Side-chain replacements in a minibinder against an HTH gntR-type domain-containing protein

The target was an HTH gntR-type domain-containing protein with the sequence: MVRVDPNSSVPPFEQVRTAYAERINDGTLPVGAKLPTVRKLAEDLGIAPNTVAKAYRELEEAGLIETRGRAGTFVSAVGDESRERARQAAADYAALTRKLGLGRDEAKAIVDAALG

The starting minibinder had the sequence: SKKKKLEDLDNLDWIRAYKVQEKITKKVEKEFPGQIDDDVARKLDFKYDRAIEKALKKYPDVESKEFKRELGRLAYVLIKKQIEKNKKEKAAQ

In silico complex, binder last:
Amino acid sequence: MVRVDPNSSVPPFEQVRTAYAERINDGTLPVGAKLPTVRKLAEDLGIAPNTVAKAYRELEEAGLIETRGRAGTFVSAVGDESRERARQAAADYAALTRKLGLGRDEAKAIVDAALG
Amino acid sequence: SKKKKLEDLDNLDWIRAYKVQEKITKKVEKEFPGQIDDDVARKLDFKYDRAIEKALKKYPDVESKEFKRELGRLAYVLIKKQIEKNKKEKAAQ
């Protein structure tokens, strides 16, 4: 269940974005699942519709969801497959660094250099 | 499609309206670096709905250039006004 803590130092839009991103990434919210309308979710959470729109925009930019006109907003198949590939590559890299005895900071620096 | 009220907007309409706002926010950030802090941003989130509503009354077609231009104008004014308001509040403390 997506919830917003109004007393958190984390902005409401970020709480929404993160909650959906986590559910999409761990499979709780599967590919093709329909997200609530901006208006419905805003009402349920007690926040402005514009705040929900911001969260959805960021989820779209990350490739996690797509809006299909008036049909609604859905978990994206394209983003899910690409993200799974990236996660697997990262897991493989992490395993390699452990075998080589690389520290966490050095492992991160190598990735930063590769990303440019 | 023509929209007359906030309740008539679908998800695509809301995201398109947010993209206009995002563009203007970036413009203000360039013109006035660092003046849109977290407190300014939080206060603006509750005010953008009214700006969208005002733009809809003038230009009901959310997809039109006129609506986007008017919303952009309102967003720019709103952001600058909120920055000034926050500065006055800090000076009064």
């Amino acid at each position: 269940m997506v919830r917003v803590d109004p007393n958190s130092s984390v902005p409401p839009f970020e709480q929404v974005r993160t909650a959906y991103a986590e559910r999409i990434n761990d499979g709780t919210l599967p590919v093709g699942a329909k997200l609530p309308t901006v208006r419905k979710l805003a009402e349920d959470l007690g926040i402005a519709p514009n705040t929900v729109a911001k969260a959805y925009r960021e989820l779209e930019e990350a490739g996690l969801i797509e809006t299909r006109g008036r049909a609604g907003t859905f978990v994206s198949a394209v983003g899910d497959e690409s993200r799974e590939r990236a996660r697997q590559a990262a897991a493989d890299y992490a395993a390699l660094t452990r075998k080589l005895g690389l520290g966490r900071d050095e492992a991160k620096a190598i990735v930063d250099a590769a990303l440019g | 499609s023509k929209k007359k009220k906030l309740e008539d907007l679908d998800n695509l309409d809301w995201i398109r309206a947010y993209k206009v706002q995002e563009k203007i926010t970036k413009k203000v950030e360039k013109e006035f670096p660092g003046q849109i802090d977290d407190d300014v941003a939080r206060k603006l989130d509750f005010k953008y709905d009214r700006a969208i509503e005002k733009a809809l009354k003038k230009y009901p077609d959310v997809e039109s250039k006129e609506f986007k231009r008017e919303l952009g104008r309102l967003a720019y004014v709103l952001i600058k006004k909120q920055i000034e308001k926050n500065k006055k509040e800090k000076a009064a403390q």

All structures were predicted, and every binding outcome was computed from them rather than measured.

The first trial combined E22D and D45H, and the mutant was predicted to bind far less avidly than its parent sequence, the starting design. Binder E22, in helix 2, had formed a salt bridge with target R57, while D45, in helix 3, had grazed target A48, N50 and T51. The mutant could not be placed reliably on the target. A shorter acid may have fallen short of R57, but the two effects were not separated.

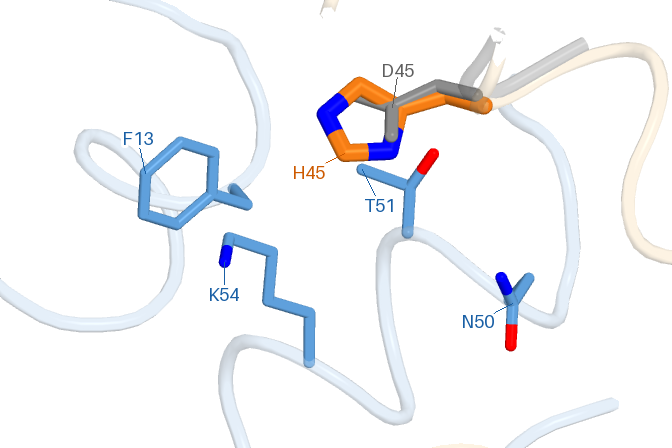
D45H beside target F13, N50, T51 and K54, with the old side chain in gray, the new in orange and target residues in blue. Only one of the repeated predictions is pictured each time, with dashes for its possible hydrogen bonds; the text goes by what most predictions agree on, which may be fewer bonds.

The second trial, K19R with I52L, left the predicted hold neither tighter nor looser. In helix 2, R19 gained a salt bridge to target E60 but, like the lysine, lay against the positive target R57. Binder D10 lost its bridge to target R70, perhaps offsetting the gain. Position 52, in helix 3, made no lasting contact in either form.

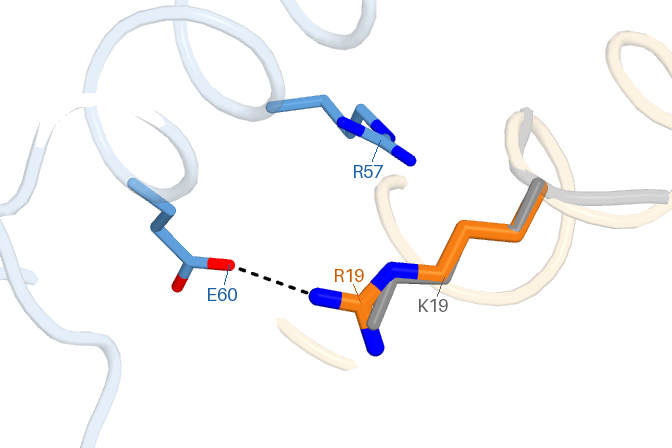
K19R with target R57 and E60.

In the third trial, N11E was predicted to be a far weaker binder. N11, in helix 2, had rested against target T37 and V38 and hydrogen-bonded to T73 and the V38 backbone. No dependable complex emerged with glutamate, which is longer, is charged and lacks the amide's hydrogen-bond donor, and so probably fitted this site poorly.

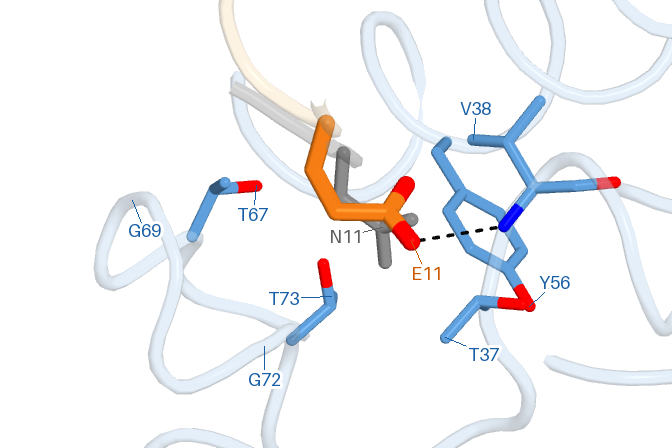
N11E among target T37, V38, Y56, T67, G69, G72 and T73.

The fourth trial paired S1W with E22Y, giving a mutant expected to bind far less avidly. Its position on the target was uncertain. Binder S1 had made no persistent contact, so the loss of the E22 salt bridge to target R57 seemed the likelier cause, although S1W could not be excluded.

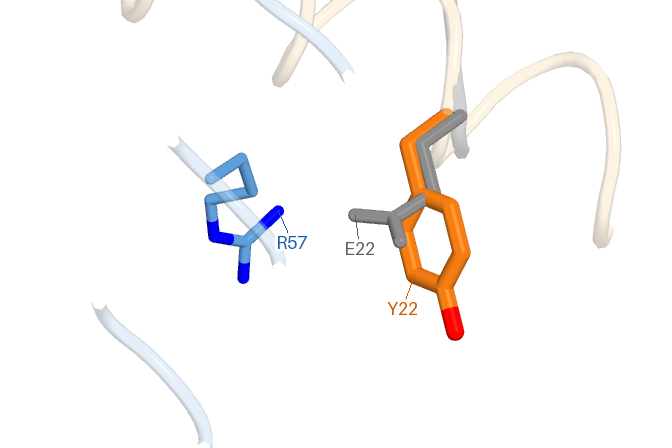
E22Y with target R57.

The fifth trial, Y18L, loosened the modelled hold. Like tyrosine, leucine at this helix 2 position lay against target K54 and R57, and binder E22 gained packing against R57. These contacts did not explain the decline.

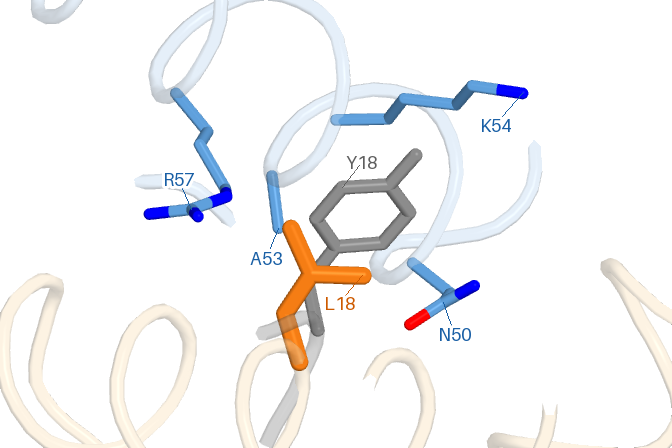
Y18L beside target N50, A53, K54 and R57.

In the sixth trial, Y18Q was predicted to be a far stronger binder. Glutamine nestled against target N50, A53 and K54 and hydrogen-bonded to R57, suggesting that a slender amide suited these polar surroundings better than a ring or a branched hydrocarbon. Binder I15 now met target Y56 and R57, E22 gained a salt bridge to target K54, and the charge of K19 no longer sat close to R57. Binder D10 lost its bridge to target R70, and L12 its packing against target T67. The Y18Q variant became the parent sequence.

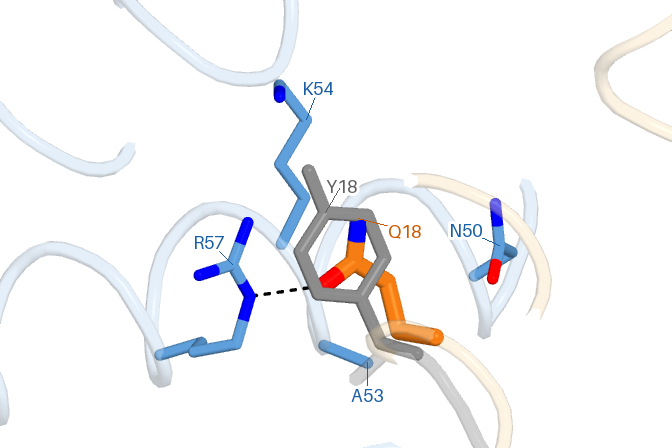
Y18Q beside target N50, A53, K54 and R57.

The Q18W mutant of the seventh trial was expected to bind far less avidly than this parent sequence. Tryptophan touched target N50, K54 and R57 but lacked the hydrogen bond to R57. Binder I15 left target Y56, E22 lost its bridge to target K54, and K19 again approached the like charge of R57. Bulk apparently could not substitute for a well-placed hydrogen-bond acceptor.

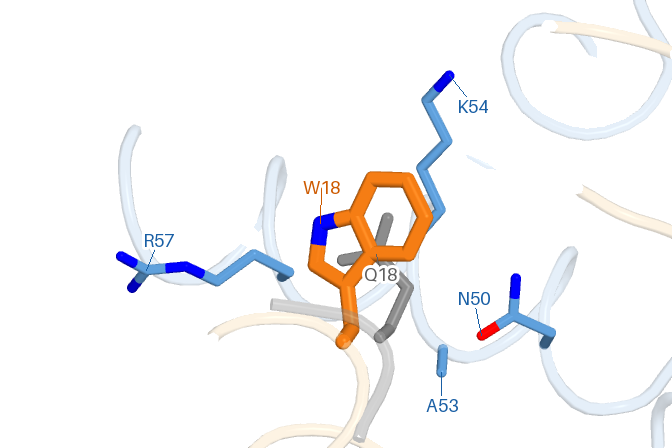
Q18W beside target N50, A53, K54 and R57.

The eighth trial, L9E with I15T, made the predicted hold far looser. Binder L9, in a loop, had had no regular partner, whereas I15, in helix 2, had leaned on target Y56 and R57. A smaller, polar threonine may have weakened that packing, but no trustworthy complex was obtained and either replacement could have been responsible.

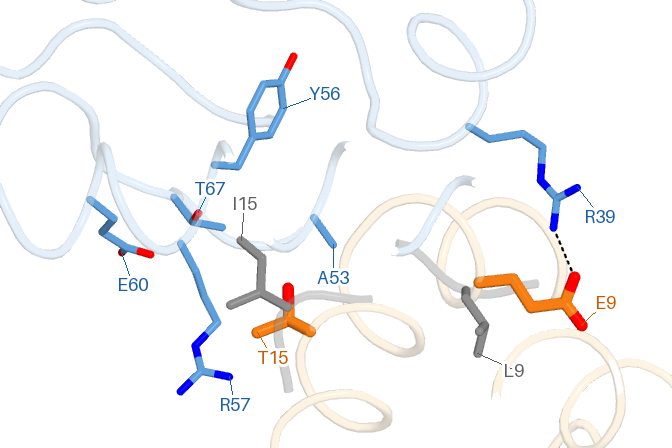
I15T and L9E with target R39, A53, Y56, R57, E60 and T67.

In the ninth trial, W14E was predicted to be about as effective a binder as the parent sequence. W14, in helix 2, had covered target V38, R39 and P49. Glutamate gave up P49 but formed a salt bridge with R39, while binder L6 gained packing and a backbone hydrogen bond with R39, and D10 met target R70. These gains plausibly balanced the loss of the ring, and the replacement was not kept.

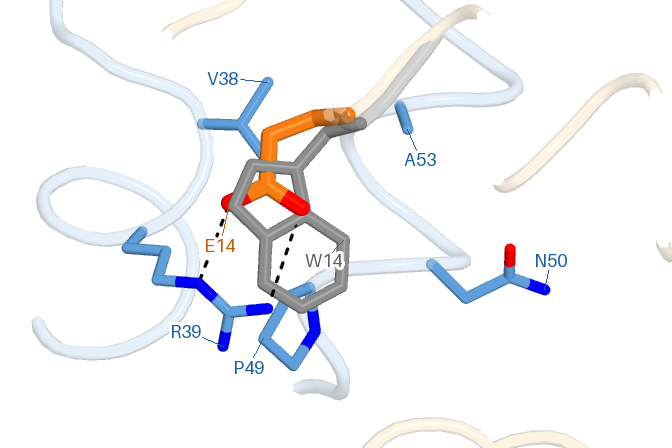
W14E among target V38, R39, P49, N50 and A53.

The tenth trial joined E7V and D10E in a mutant expected to bind far less avidly. In helix 1, valine lost the glancing contact of E7 with target R39. Loop residue 10, which had only brushed target G69 and R70, now formed a salt bridge with R39, and binder D49 came away from target P49. These modest shifts did not readily account for so large a decline.

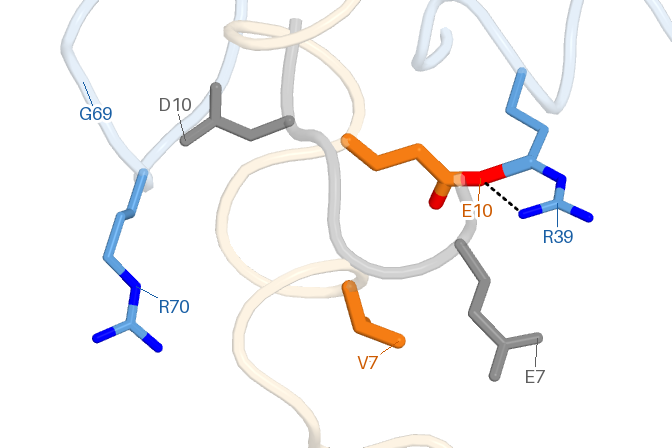
D10E and E7V with target R39, G69 and R70.

The eleventh trial, E53M, left the computed hold essentially unchanged. Neither side chain at this helix 3 position engaged the target consistently, which probably explained the tolerance.

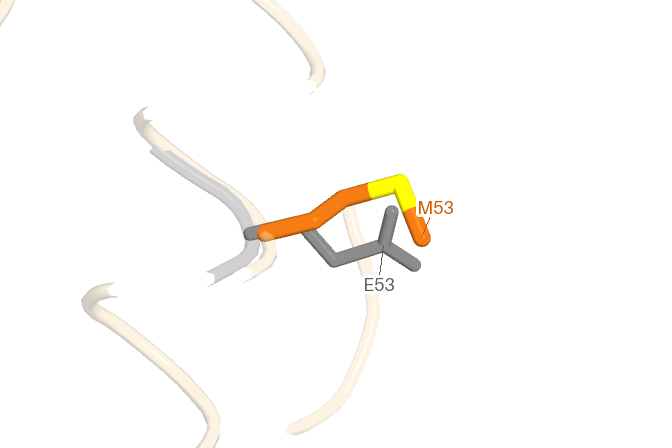
E53M, with no target residue near enough to be drawn.

In the twelfth trial, the variant carrying L12T and I15T was predicted to be a weaker binder. Position 12, in helix 2, stayed in marginal contact with target T67 and also grazed G69. T15 retained target R57 but exchanged Y56 for A53; binder N11 met Y56 instead, and K19 lost its packing against R57. The reduced hydrophobic surface may have mattered, though neither replacement was tested alone.

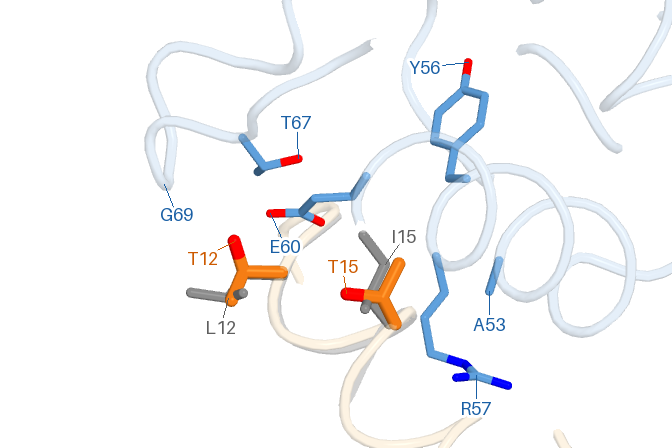
I15T and L12T with target A53, Y56, R57, E60, T67 and G69.

The thirteenth trial combined L9D and K19Y, and the mutant was expected to bind more avidly. Unlike the leucine, D9 formed a salt bridge with target K34 and rested against T37. Y19 kept the contact with target R57, extended it to E61 and hydrogen-bonded to E60. Binder D10 also gained a bridge to target R39, N11 a hydrogen bond to the target P36 backbone, and L12 packing against target T67, while E22 lost its bridge to target K54. An acid facing a lysine and a neutral ring beside an arginine could both have helped. The pair was carried forward with Y18Q as the parent sequence.

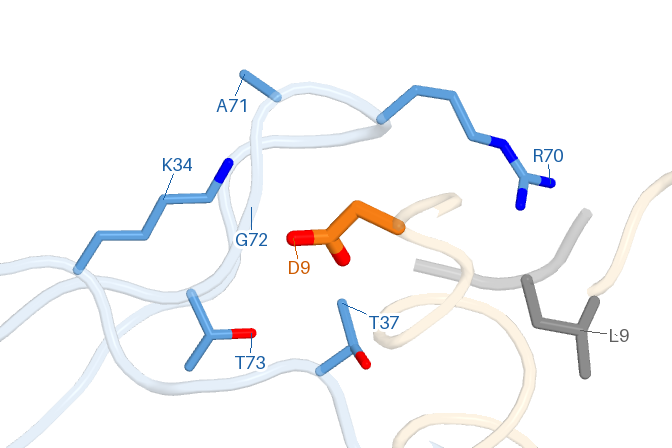
L9D, with the old binder laid onto the new pose, beside target K34, T37, R70, A71, G72 and T73.

The fourteenth trial, E22M, greatly loosened the predicted hold. E22 had both lain against target R57 and paired with its charge, and with neutral methionine no reliable binding mode was found. This isolated replacement supported the inference that the salt bridge mattered, in keeping with the earlier variants containing E22D and E22Y.

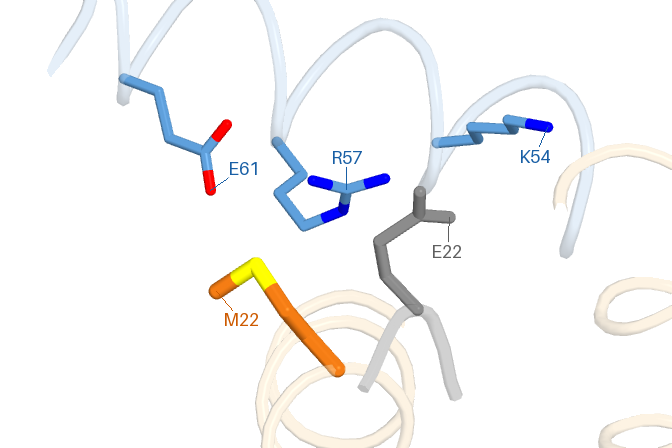
E22M with target K54, R57 and E61.

In the fifteenth trial, W14E was made in the current parent sequence and predicted to be a far weaker binder. Tryptophan had spanned target V38, R39, P49 and N50, and the mutant could not be positioned with confidence. The same replacement had been neutral before L9D and K19Y. Possibly binder D10, now paired with R39, left less for another acid to gain there.

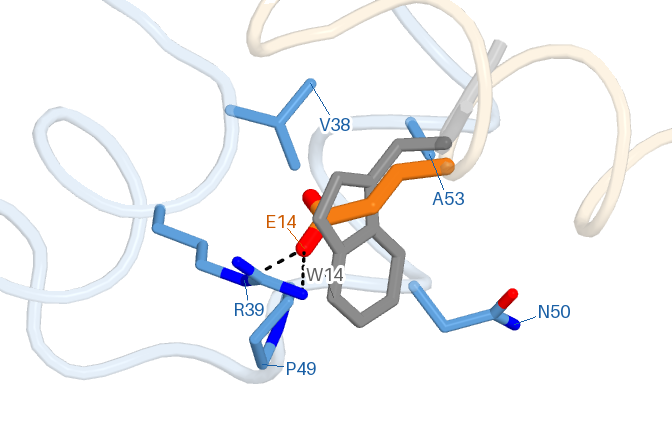
W14E beside target V38, R39, P49, N50 and A53.

The V62Y mutant of the sixteenth trial was expected to bind far less avidly. Neither residue at this loop position made sustained contact with the target. Nevertheless, binder D9 and D13 lost their salt bridges to target K34 and R70, respectively, and N11 lost its bond to the target P36 backbone. The effect was presumably indirect, by a route the contacts did not reveal.

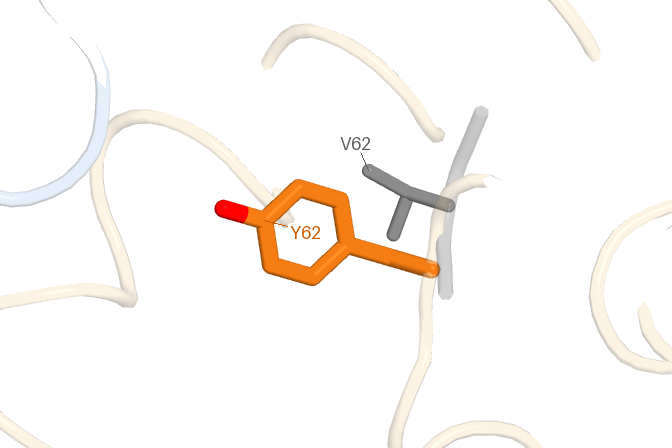
V62Y, with no target residue close enough to be shown.

The seventeenth trial, N11E with E22M, made the modelled hold far looser. It removed both the asparagine that hydrogen-bonded to target P36, V38 and T73 and the glutamate that paired with target R57. No credible complex was obtained, as had happened with each replacement alone.

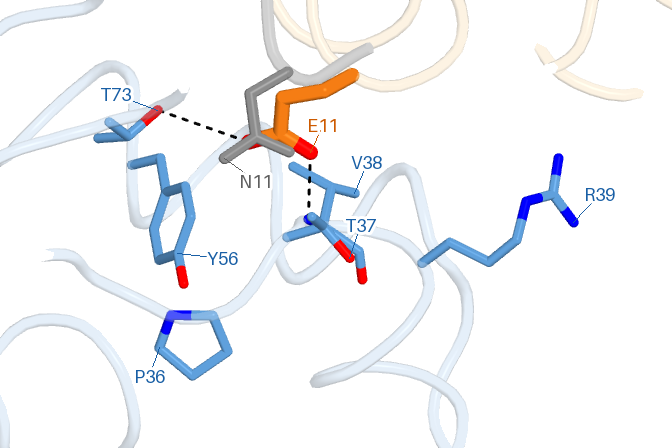
N11E among target P36, T37, V38, R39, Y56 and T73.

The best design carried L9D, Y18Q and K19Y and was predicted, with a confidently modelled interface, to bind far more strongly than the starting design. Its sequence was: SKKKKLEDDDNLDWIRAQYVQEKITKKVEKEFPGQIDDDVARKLDFKYDRAIEKALKKYPDVESKEFKRELGRLAYVLIKKQIEKNKKEKAAQ

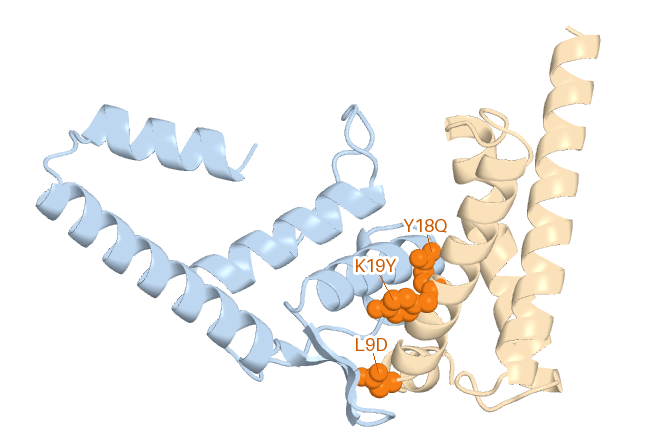
The whole final complex, with the target in pale blue, the binder in pale orange and side chains that differ from the start as orange spheres.

Overall, the predictions favored an interface carried by binder helix 2 and the preceding loop, supported by helix 3 along target A48 to T51. Around target R57, they favored a hydrogen-bonding glutamine at binder position 18 and a glutamate at 22 and, on the evidence of paired replacements only, a hydrophobic isoleucine at 15 and a tyrosine at 19. Along target K34 to R39, they favored a small neutral amide at binder position 11 and, in the final context, tryptophan at 14, with aspartates at 9 and 10 meeting the positive charges.

The predictions disfavored glutamate at binder position 11, leucine or aromatic rings at 18, loss of the glutamate at 22, and tyrosine at 62 despite its lack of steady target contact. They also cautioned against assuming that an added salt bridge would improve a design, or that a replacement tolerated in one parent sequence would be tolerated in the next.